Biochemist: What is the target, and where does the binder sit?

Structural biologist: It is the UPF0301 protein Atu0781. An 84-residue helical minibinder lies against a patch of its strands and loops. Every structure and binding outcome here is computed rather than measured.

Biochemist: The target sequence is: MSFSTLMDKRERGSFDSQFLIAMPGLDDGNFARSVIYICAHSDAGAMGFIINRPQQITFTDILLHLKLVDSNDAIMLPNRTREFPIQCGGPVESGRGFVLHSDDYLSESSIPVSDDISLTATLDIVRAISNGRGPQKATMMLGYAGWGPGQLENEIANNGWLNCPAAEELIFDRGLDNKYERALALMGVDARMLSTDAGHA

The starting binder is: MRRITKEEFKELYDLLMEIVKEAKELGFSNDEIKEILAPNALEYFKENGLPDDDFHIVLLIITNDFGLLTDETFEKYWKILSGE

Here is the predicted structure of the unmutated complex.
């Protein structure tokens, strides 16, 4: 892309720091009733995390797998550490952990994704959380969602997604139940009013 | 499985740093600069047969933290990209 092309394009919008809310007509069943937090968007593609999909893998399982604790130490973990939330973030790199967190924790490997939220995908934050020195608000996503060039824009134009500004409290709420309905409520929408075929998600 | 190498990422990184320098001299905003960086990074990936998975992490880096694309931050972003 040349600088002259940039001059022609510089008034384009972005979906960074938005929620995407899956419409009932969305063709991809992997994302049915999903709420996605978009962390990156451009003409060349997009990246985000599902925030309302549970994961059976526990934080203790992750610590054991990474050899940060052994079986004896795992028994001694505080309940707060055992209950640290692990979610399915999406199908891409589903074995890799990405921690969305408050900016009271920052390491050299943290990437700010909004004014108050950072992303860290390195071992340091896992250690910090296990030792009780992690961020005040955090959730770990296993994997992420990715879009190719123009793909997200096309899906929105075809009514696959609603979009709205992200809300921090919804990202970090450990109650995954009804996140879909709560995201729609940010837009003043009742889920029963969705109308591609029957208005149900 | 094909992954971007550290040498390939350094080459891309140097290209992106030069684009940032030139765009800032022309008075572009950070949002405008990311619109240049992302297609150039995608073109590099396509020309070198690199996988979409690595590109999405690069996209995350350049759209959120590209103002820190310096020699000092290269190892940070390589660590994030490689998962090391």
């Amino acid at each position: 892309m040349s600088f002259s092309t940039l001059m022609d394009k510089r008034e384009r919008g972005s979906f960074d720091s938005q929620f995407l809310i899956a419409m009932p007509g969305l063709d991809d069943g992997n994302f049915a009733r999903s709420v996605i937090y978009i962390c990156a968007h451009s003409d060349a593609g997009a990246m985000g995390f599902i925030i309302n999909r549970p994961q059976q893998i526990t934080f203790t399982d992750i610590l054991l797998h990474l050899k940060l604790v052994d079986s004896n130490d795992a028994i001694m973990l505080p309940n707060r550490t055992r209950e640290f939330p692990i979610q399915c973030g999406g199908p891409v790199e589903s074995g890799r952990g990405f921690v969305l967190h408050s900016d009271d924790y920052l390491s050299e490997s943290s990437i700010p994704v909004s004014d108050d939220i950072s992303l860290t995908a390195t071992l340091d934050i896992v250690r910090a959380i296990s030792n009780g020195r992690g961020p005040q608000k955090a959730t770990m996503m296993l994997g992420y969602a990715g879009w190719g060039p123009g793909q997200l824009e096309n899906e929105i134009a075809n009514n696959g997604w609603l979009n709205c500004p992200a809300a921090e409290e919804l990202i970090f709420d450990r109650g995954l139940d009804n996140k879909y309905e709560r995201a729609l409520a940010l837009m003043g929408v009742d889920a029963r009013m969705l109308s591609t075929d029957a208005g149900h998600a | 499985m094909r992954r971007i190498t550290k040498e390939e990422f350094k080459e891309l990184y140097d290209l992106l740093m030069e684009i940032v320098k030139e765009a800032k001299e022309l008075g572009f905003s950070n949002d405008e600069i990311k619109e240049i960086l992302a297609p150039n990074a995608l073109e590099y990936f396509k020309e070198n047969g690199l996988p979409d998975d690595d590109f999405h992490i690069v996209l995350l880096i350049i759209t959120n933290d590209f103002g820190l694309l310096t020699d000092e931050t290269f190892e940070k972003y390589w660590k994030i990209l490689s998962g090391e």

Call the best design so far the template. Does D to E at binder position 53 retain, exceed or fall short of its binding?

Structural biologist: It exceeds it in the prediction and becomes the template. D53 touches target V92 and sits near the like-charged E93. Glutamate rests against E93 and keeps the backbone hydrogen bond to target Y144, while binder H56 gains a bond to Y144. The longer side chain may ease the repulsion.

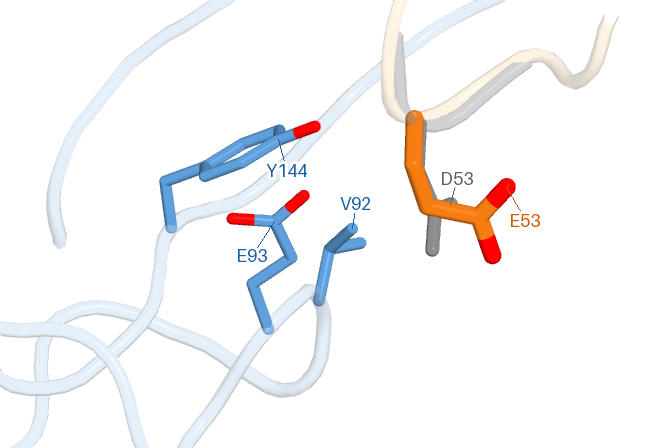
D to E at position 53, with the old side chain gray, the new orange, and target V92, E93 and Y144 blue. Here and below, any dashes link polar atoms that lie close in one sampled model; the text counts only contacts that most of the models share.

Biochemist: Which binds more strongly, the template or T to M at position 63?

Structural biologist: The template, by a wide predicted margin. T63 rests on target A40, and the mutant cannot be placed reliably. Methionine is probably too long for this spot.

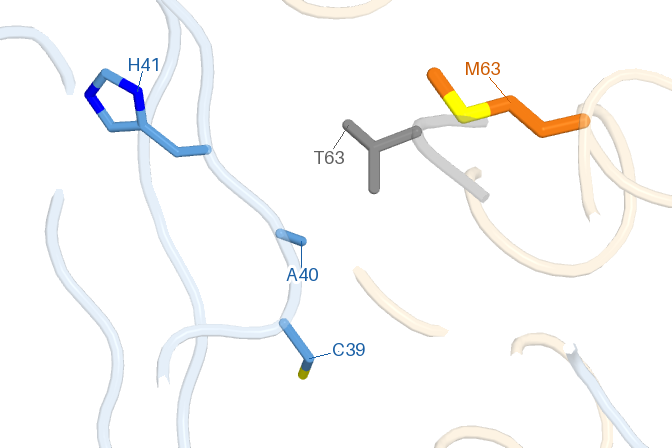
T to M at position 63, overlaid on the template's pose beside target C39, A40 and H41.

Biochemist: Do L to Y at position 59 and K to Q at position 76 strengthen binding?

Structural biologist: No, predicted binding gets far weaker, with no dependable pose. L59 lies against target A40, G45 and A46, while K76 meets target E108 and S109 and hydrogen-bonds to the S110 backbone. Tyrosine may crowd those small residues, or the lost charge may matter.

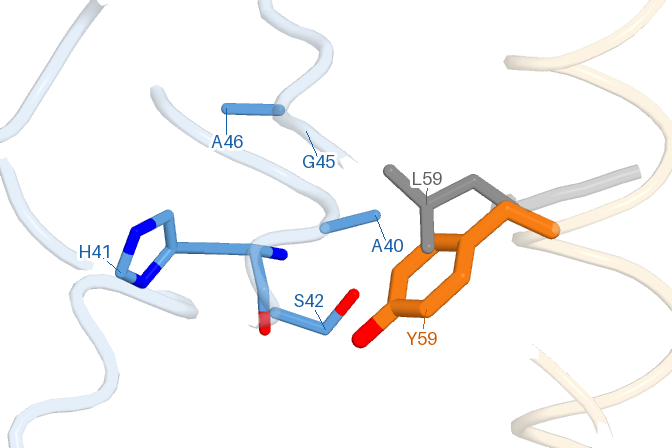
L to Y at position 59, near target A40, G45 and A46.

Biochemist: Is L to K at position 60 better, worse or a tie?

Structural biologist: Far worse, as modelled. L60 nestles among target C39, M47, I111 and L119, and the mutant finds no convincing placement. Burying a charge in that hydrophobic pocket is the likely cost.

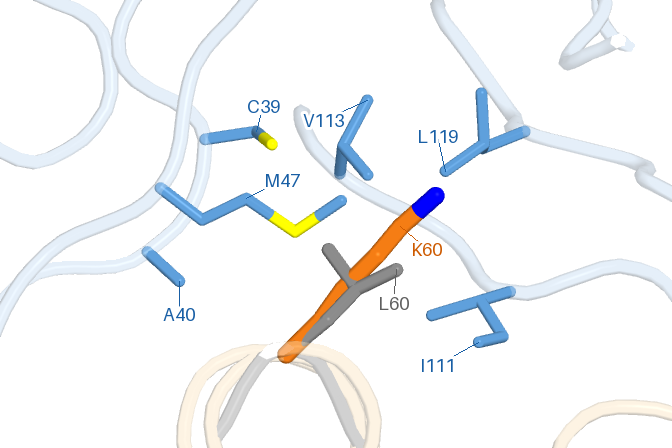
L to K at position 60, overlaid on the template's pose among target C39, M47, I111 and L119.

Biochemist: Your verdict on K to F at position 34 with K to E at position 79: tighter, looser or the same?

Structural biologist: Looser, by prediction. Position 34 trades a salt bridge with target D16 for a graze of L6. Position 79 goes from resting on target T122 to brushing it and R96. The binder also shifts, and its E35 loses target S42 and D43. Either mutation could be responsible.

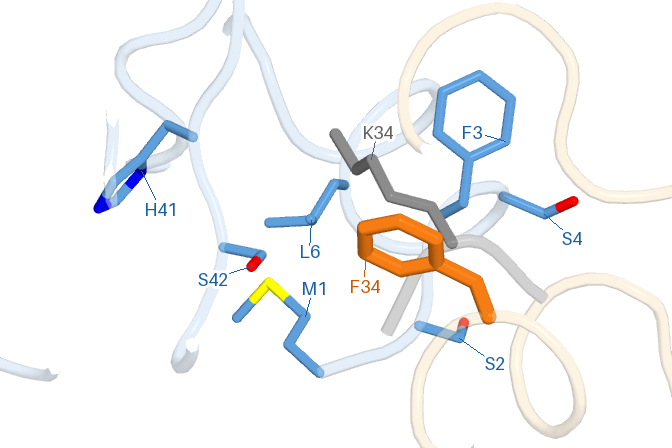
K to F at position 34, near target F3, L6 and S42.

Biochemist: Does I to M at position 57 with K to R at position 76 match, exceed or fall short of the template?

Structural biologist: It exceeds it in computed binding, and both mutations carry forward. Methionine keeps isoleucine's contact with target F98. Arginine loses target S109 but keeps the hydrogen bond to the S110 backbone and adds one to that of E108, plausibly because it offers more donors. Binder E32 also gains target L6. Neither mutation can take sole credit.

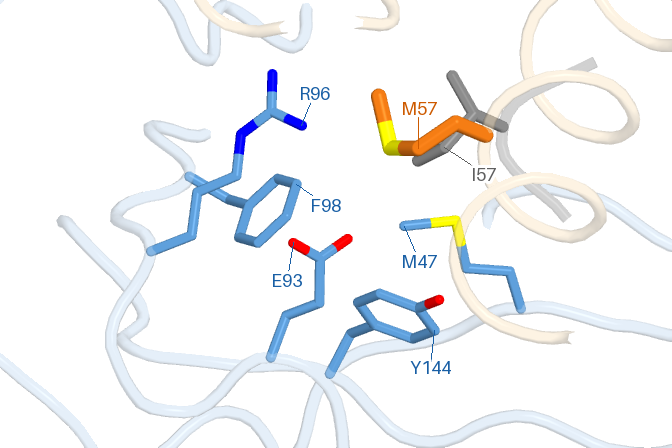
I to M at position 57, near target R96, F98 and Y144.

Biochemist: How does D to E at position 31 with R to H at position 76 rank against the template?

Structural biologist: The template is predicted to bind more strongly. D31 has no lasting contact, and glutamate only grazes target R12. Histidine hydrogen-bonds to target E108 but lacks arginine's bonds to the E108 and S110 backbones, which may explain the decline.

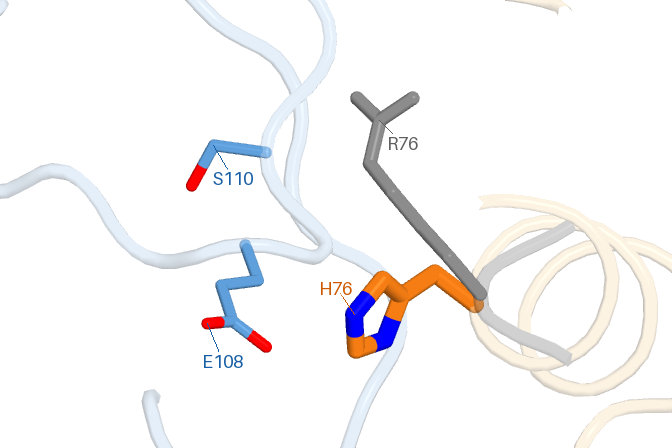
R to H at position 76, near target E108 and S110.

Biochemist: On this template, does T to M at position 63 strengthen binding?

Structural biologist: No, modelled binding is again far weaker. T63 only skims target C39, A40 and H41, yet methionine leaves the pose uncertain. A light contact apparently need not mean spare room.

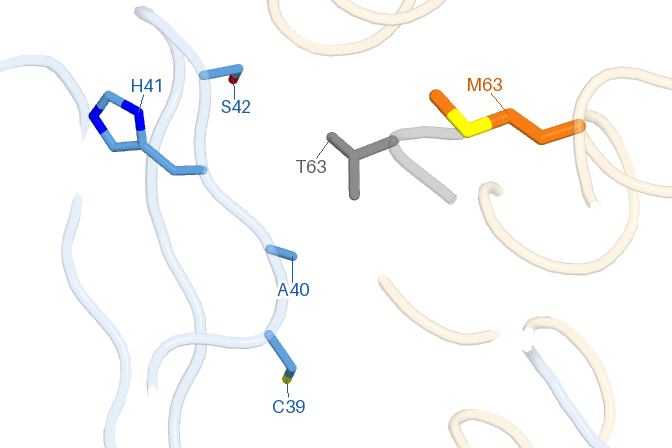
T to M at position 63, overlaid on the template's pose beside target C39 through S42.

Biochemist: Would you tag D to S at position 31 better, worse or a tie?

Structural biologist: A predicted tie, so the template stays. Neither side chain steadily engages the target. Elsewhere, binder M57 gains target R96, and binder E32 loses target L6.

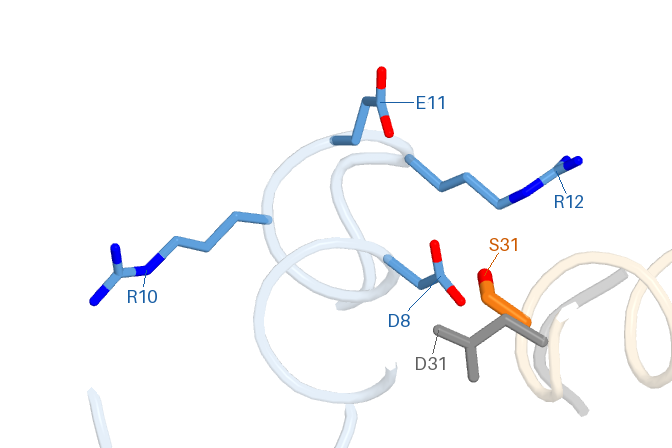
D to S at position 31, with target R10, E11 and R12.

Biochemist: Tighter, looser or the same for P to Q at position 39?

Structural biologist: Tighter, as computed, and this mutant becomes the template. Both residues just brush target A44, so the local contact does not explain it. Binder E35 and K79 gain contact with target D43 and T122 respectively, while binder E32 loses target L6. Removing proline may let the second helix settle differently.

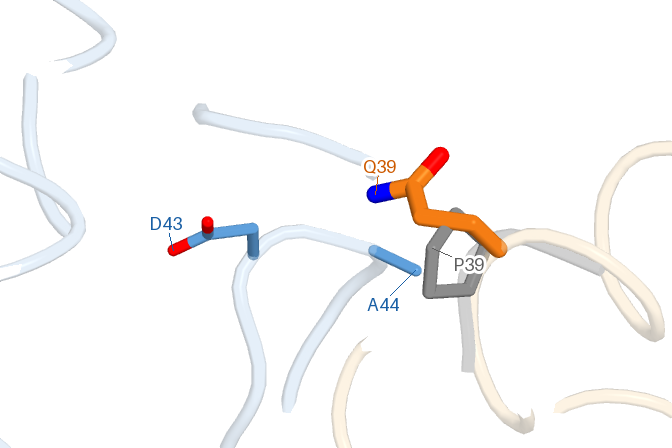
P to Q at position 39, near target D43 and A44.

Biochemist: Does A to I at position 38 with L to R at position 42 retain, exceed or fall short of the template's binding?

Structural biologist: It is predicted to fall short. Isoleucine meets target S42 more fully than alanine does. Arginine keeps leucine's contacts with target A44 and P149 and adds a hydrogen bond to the A44 backbone. Binder H56 and L59 gain contacts too, but E35 loses its hold on target S42 and D43, which may outweigh the gains.

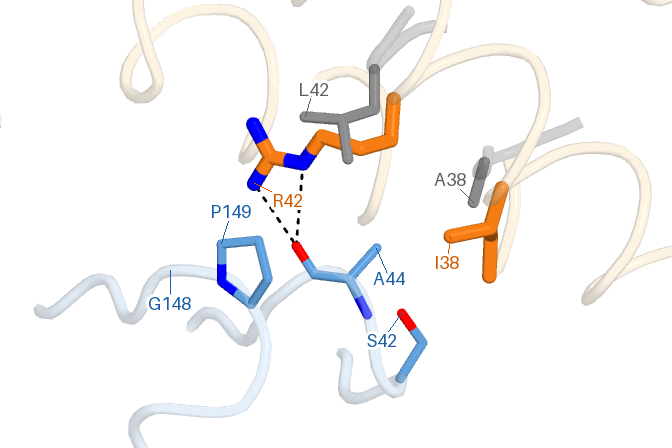
A to I at position 38 and L to R at position 42, near target S42, A44 and P149.

Biochemist: Which is stronger, the template or T to D at position 63 with N to Y at position 64?

Structural biologist: The template is predicted to be far stronger, and the mutant has no trustworthy pose. T63 sits on target A40, while N64 hydrogen-bonds to the target's C39 backbone and touches I111 and V113. A buried charge, a bulky ring or both could spoil that fit.

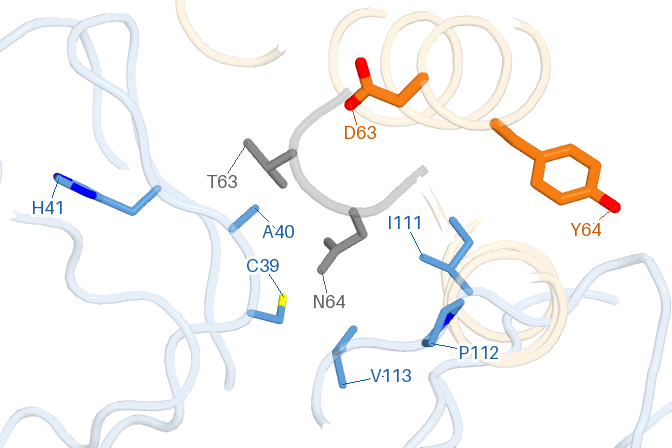
T to D at position 63 and N to Y at position 64, overlaid on the template's pose beside target C39, A40 and I111.

Biochemist: Does A to N at position 38 strengthen binding?

Structural biologist: No, expected binding stays about the same, and alanine remains. Asparagine turns a faint touch on target S42 into a hydrogen bond, and binder L59 gains target A40. Perhaps offsetting this, binder H56 loses its bond to the target's W147 backbone, and binder K79 leaves target T122.

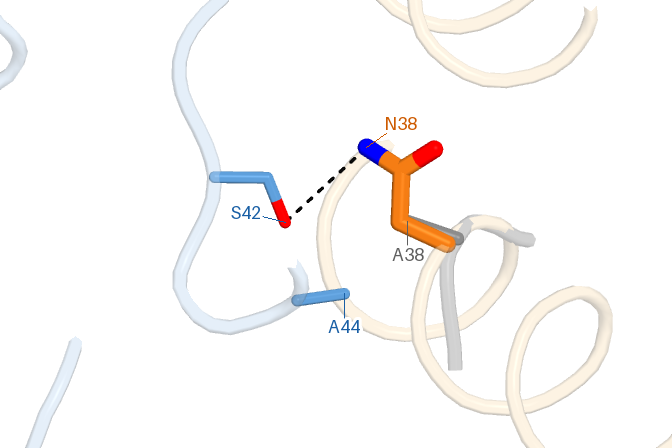
A to N at position 38, near target S42 and A44.

Biochemist: Better, worse or a tie for M to N at position 57 with K to H at position 79?

Structural biologist: Far worse in the prediction, with no reliable placement. In the template, M57 leans on target F98 and K79 on target T122. Short, polar asparagine probably suits that aromatic ring poorly, though histidine may contribute.

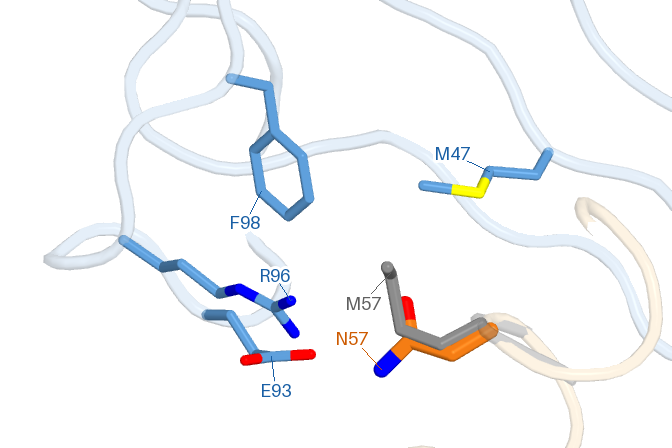
M to N at position 57, near target M47, R96 and F98.

Biochemist: What is the verdict on L to K at position 68 with S to T at position 82?

Structural biologist: Tighter predicted binding, so both join the template. Before and after, position 68 has no stable target contact and position 82 only grazes target R96. Binder M57 gains contact with R96, but the mutated residues' own contacts offer no explanation.

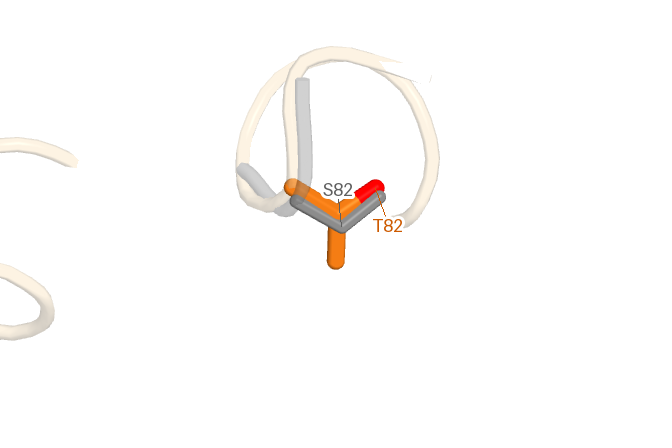
S to T at position 82, with no target residue close enough to draw.

Biochemist: Does G to N at position 83 retain, exceed or fall short of the template's binding?

Structural biologist: It roughly retains it, as modelled, so glycine stays. Glycine skims target R96, A121 and T122, whereas asparagine settles against R96. Possibly cancelling that gain, binder R3 loses a salt bridge with target E93, and binder H56 its bond to the target's W147 backbone.

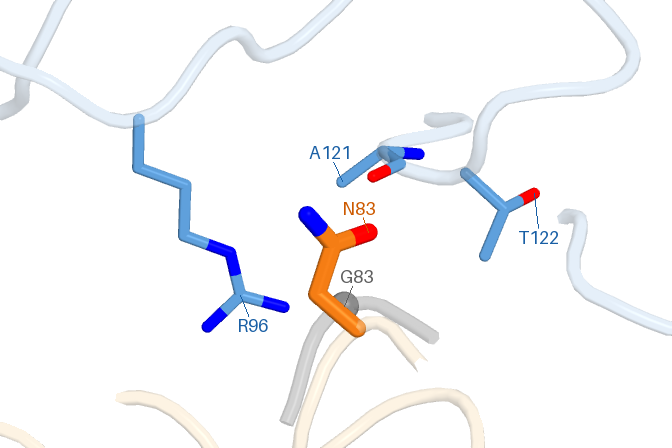
G to N at position 83, near target R96, A121 and T122.

Biochemist: Which design is best overall?

Structural biologist: The one carrying Q39, E53, M57, K68, R76 and T82. It is predicted to bind far better than the start, with a confidently modelled interface. Its sequence is: MRRITKEEFKELYDLLMEIVKEAKELGFSNDEIKEILAQNALEYFKENGLPDEDFHMVLLIITNDFGKLTDETFERYWKILTGE

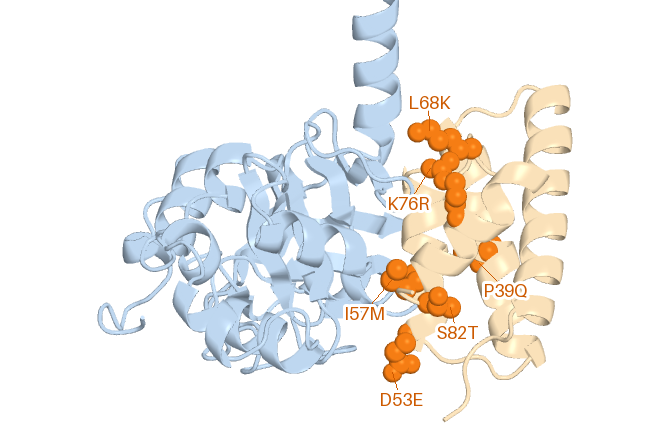
The final complex, with the target pale blue, the binder pale orange and side chains changed from the start as orange spheres.

Biochemist: So what does this target want from a binder?

Structural biologist: The predictions favor a closely fitting third helix. Hydrophobic L60 fills the pocket around target M47 and I111, M57 covers target F98, and L59 lies on target G45 and A46. Position 63 suits compact threonine, and position 53 prefers glutamate to aspartate. H56 hydrogen-bonds to target Y144 and the W147 backbone, and N64 to the target's C39 backbone.

On the flanks, they favor keeping binder E35 against target S42 and D43, and the positive R76 and K79 beside target E108. Binder I80 and L81 add backbone bonds to target R96, though neither is varied.

They most clearly disfavor lysine at binder position 60 and methionine at 63. Paired mutations also caution, less certainly, against aromatic bulk at 59 or 64, a negative charge at 63 and a short polar residue at 57.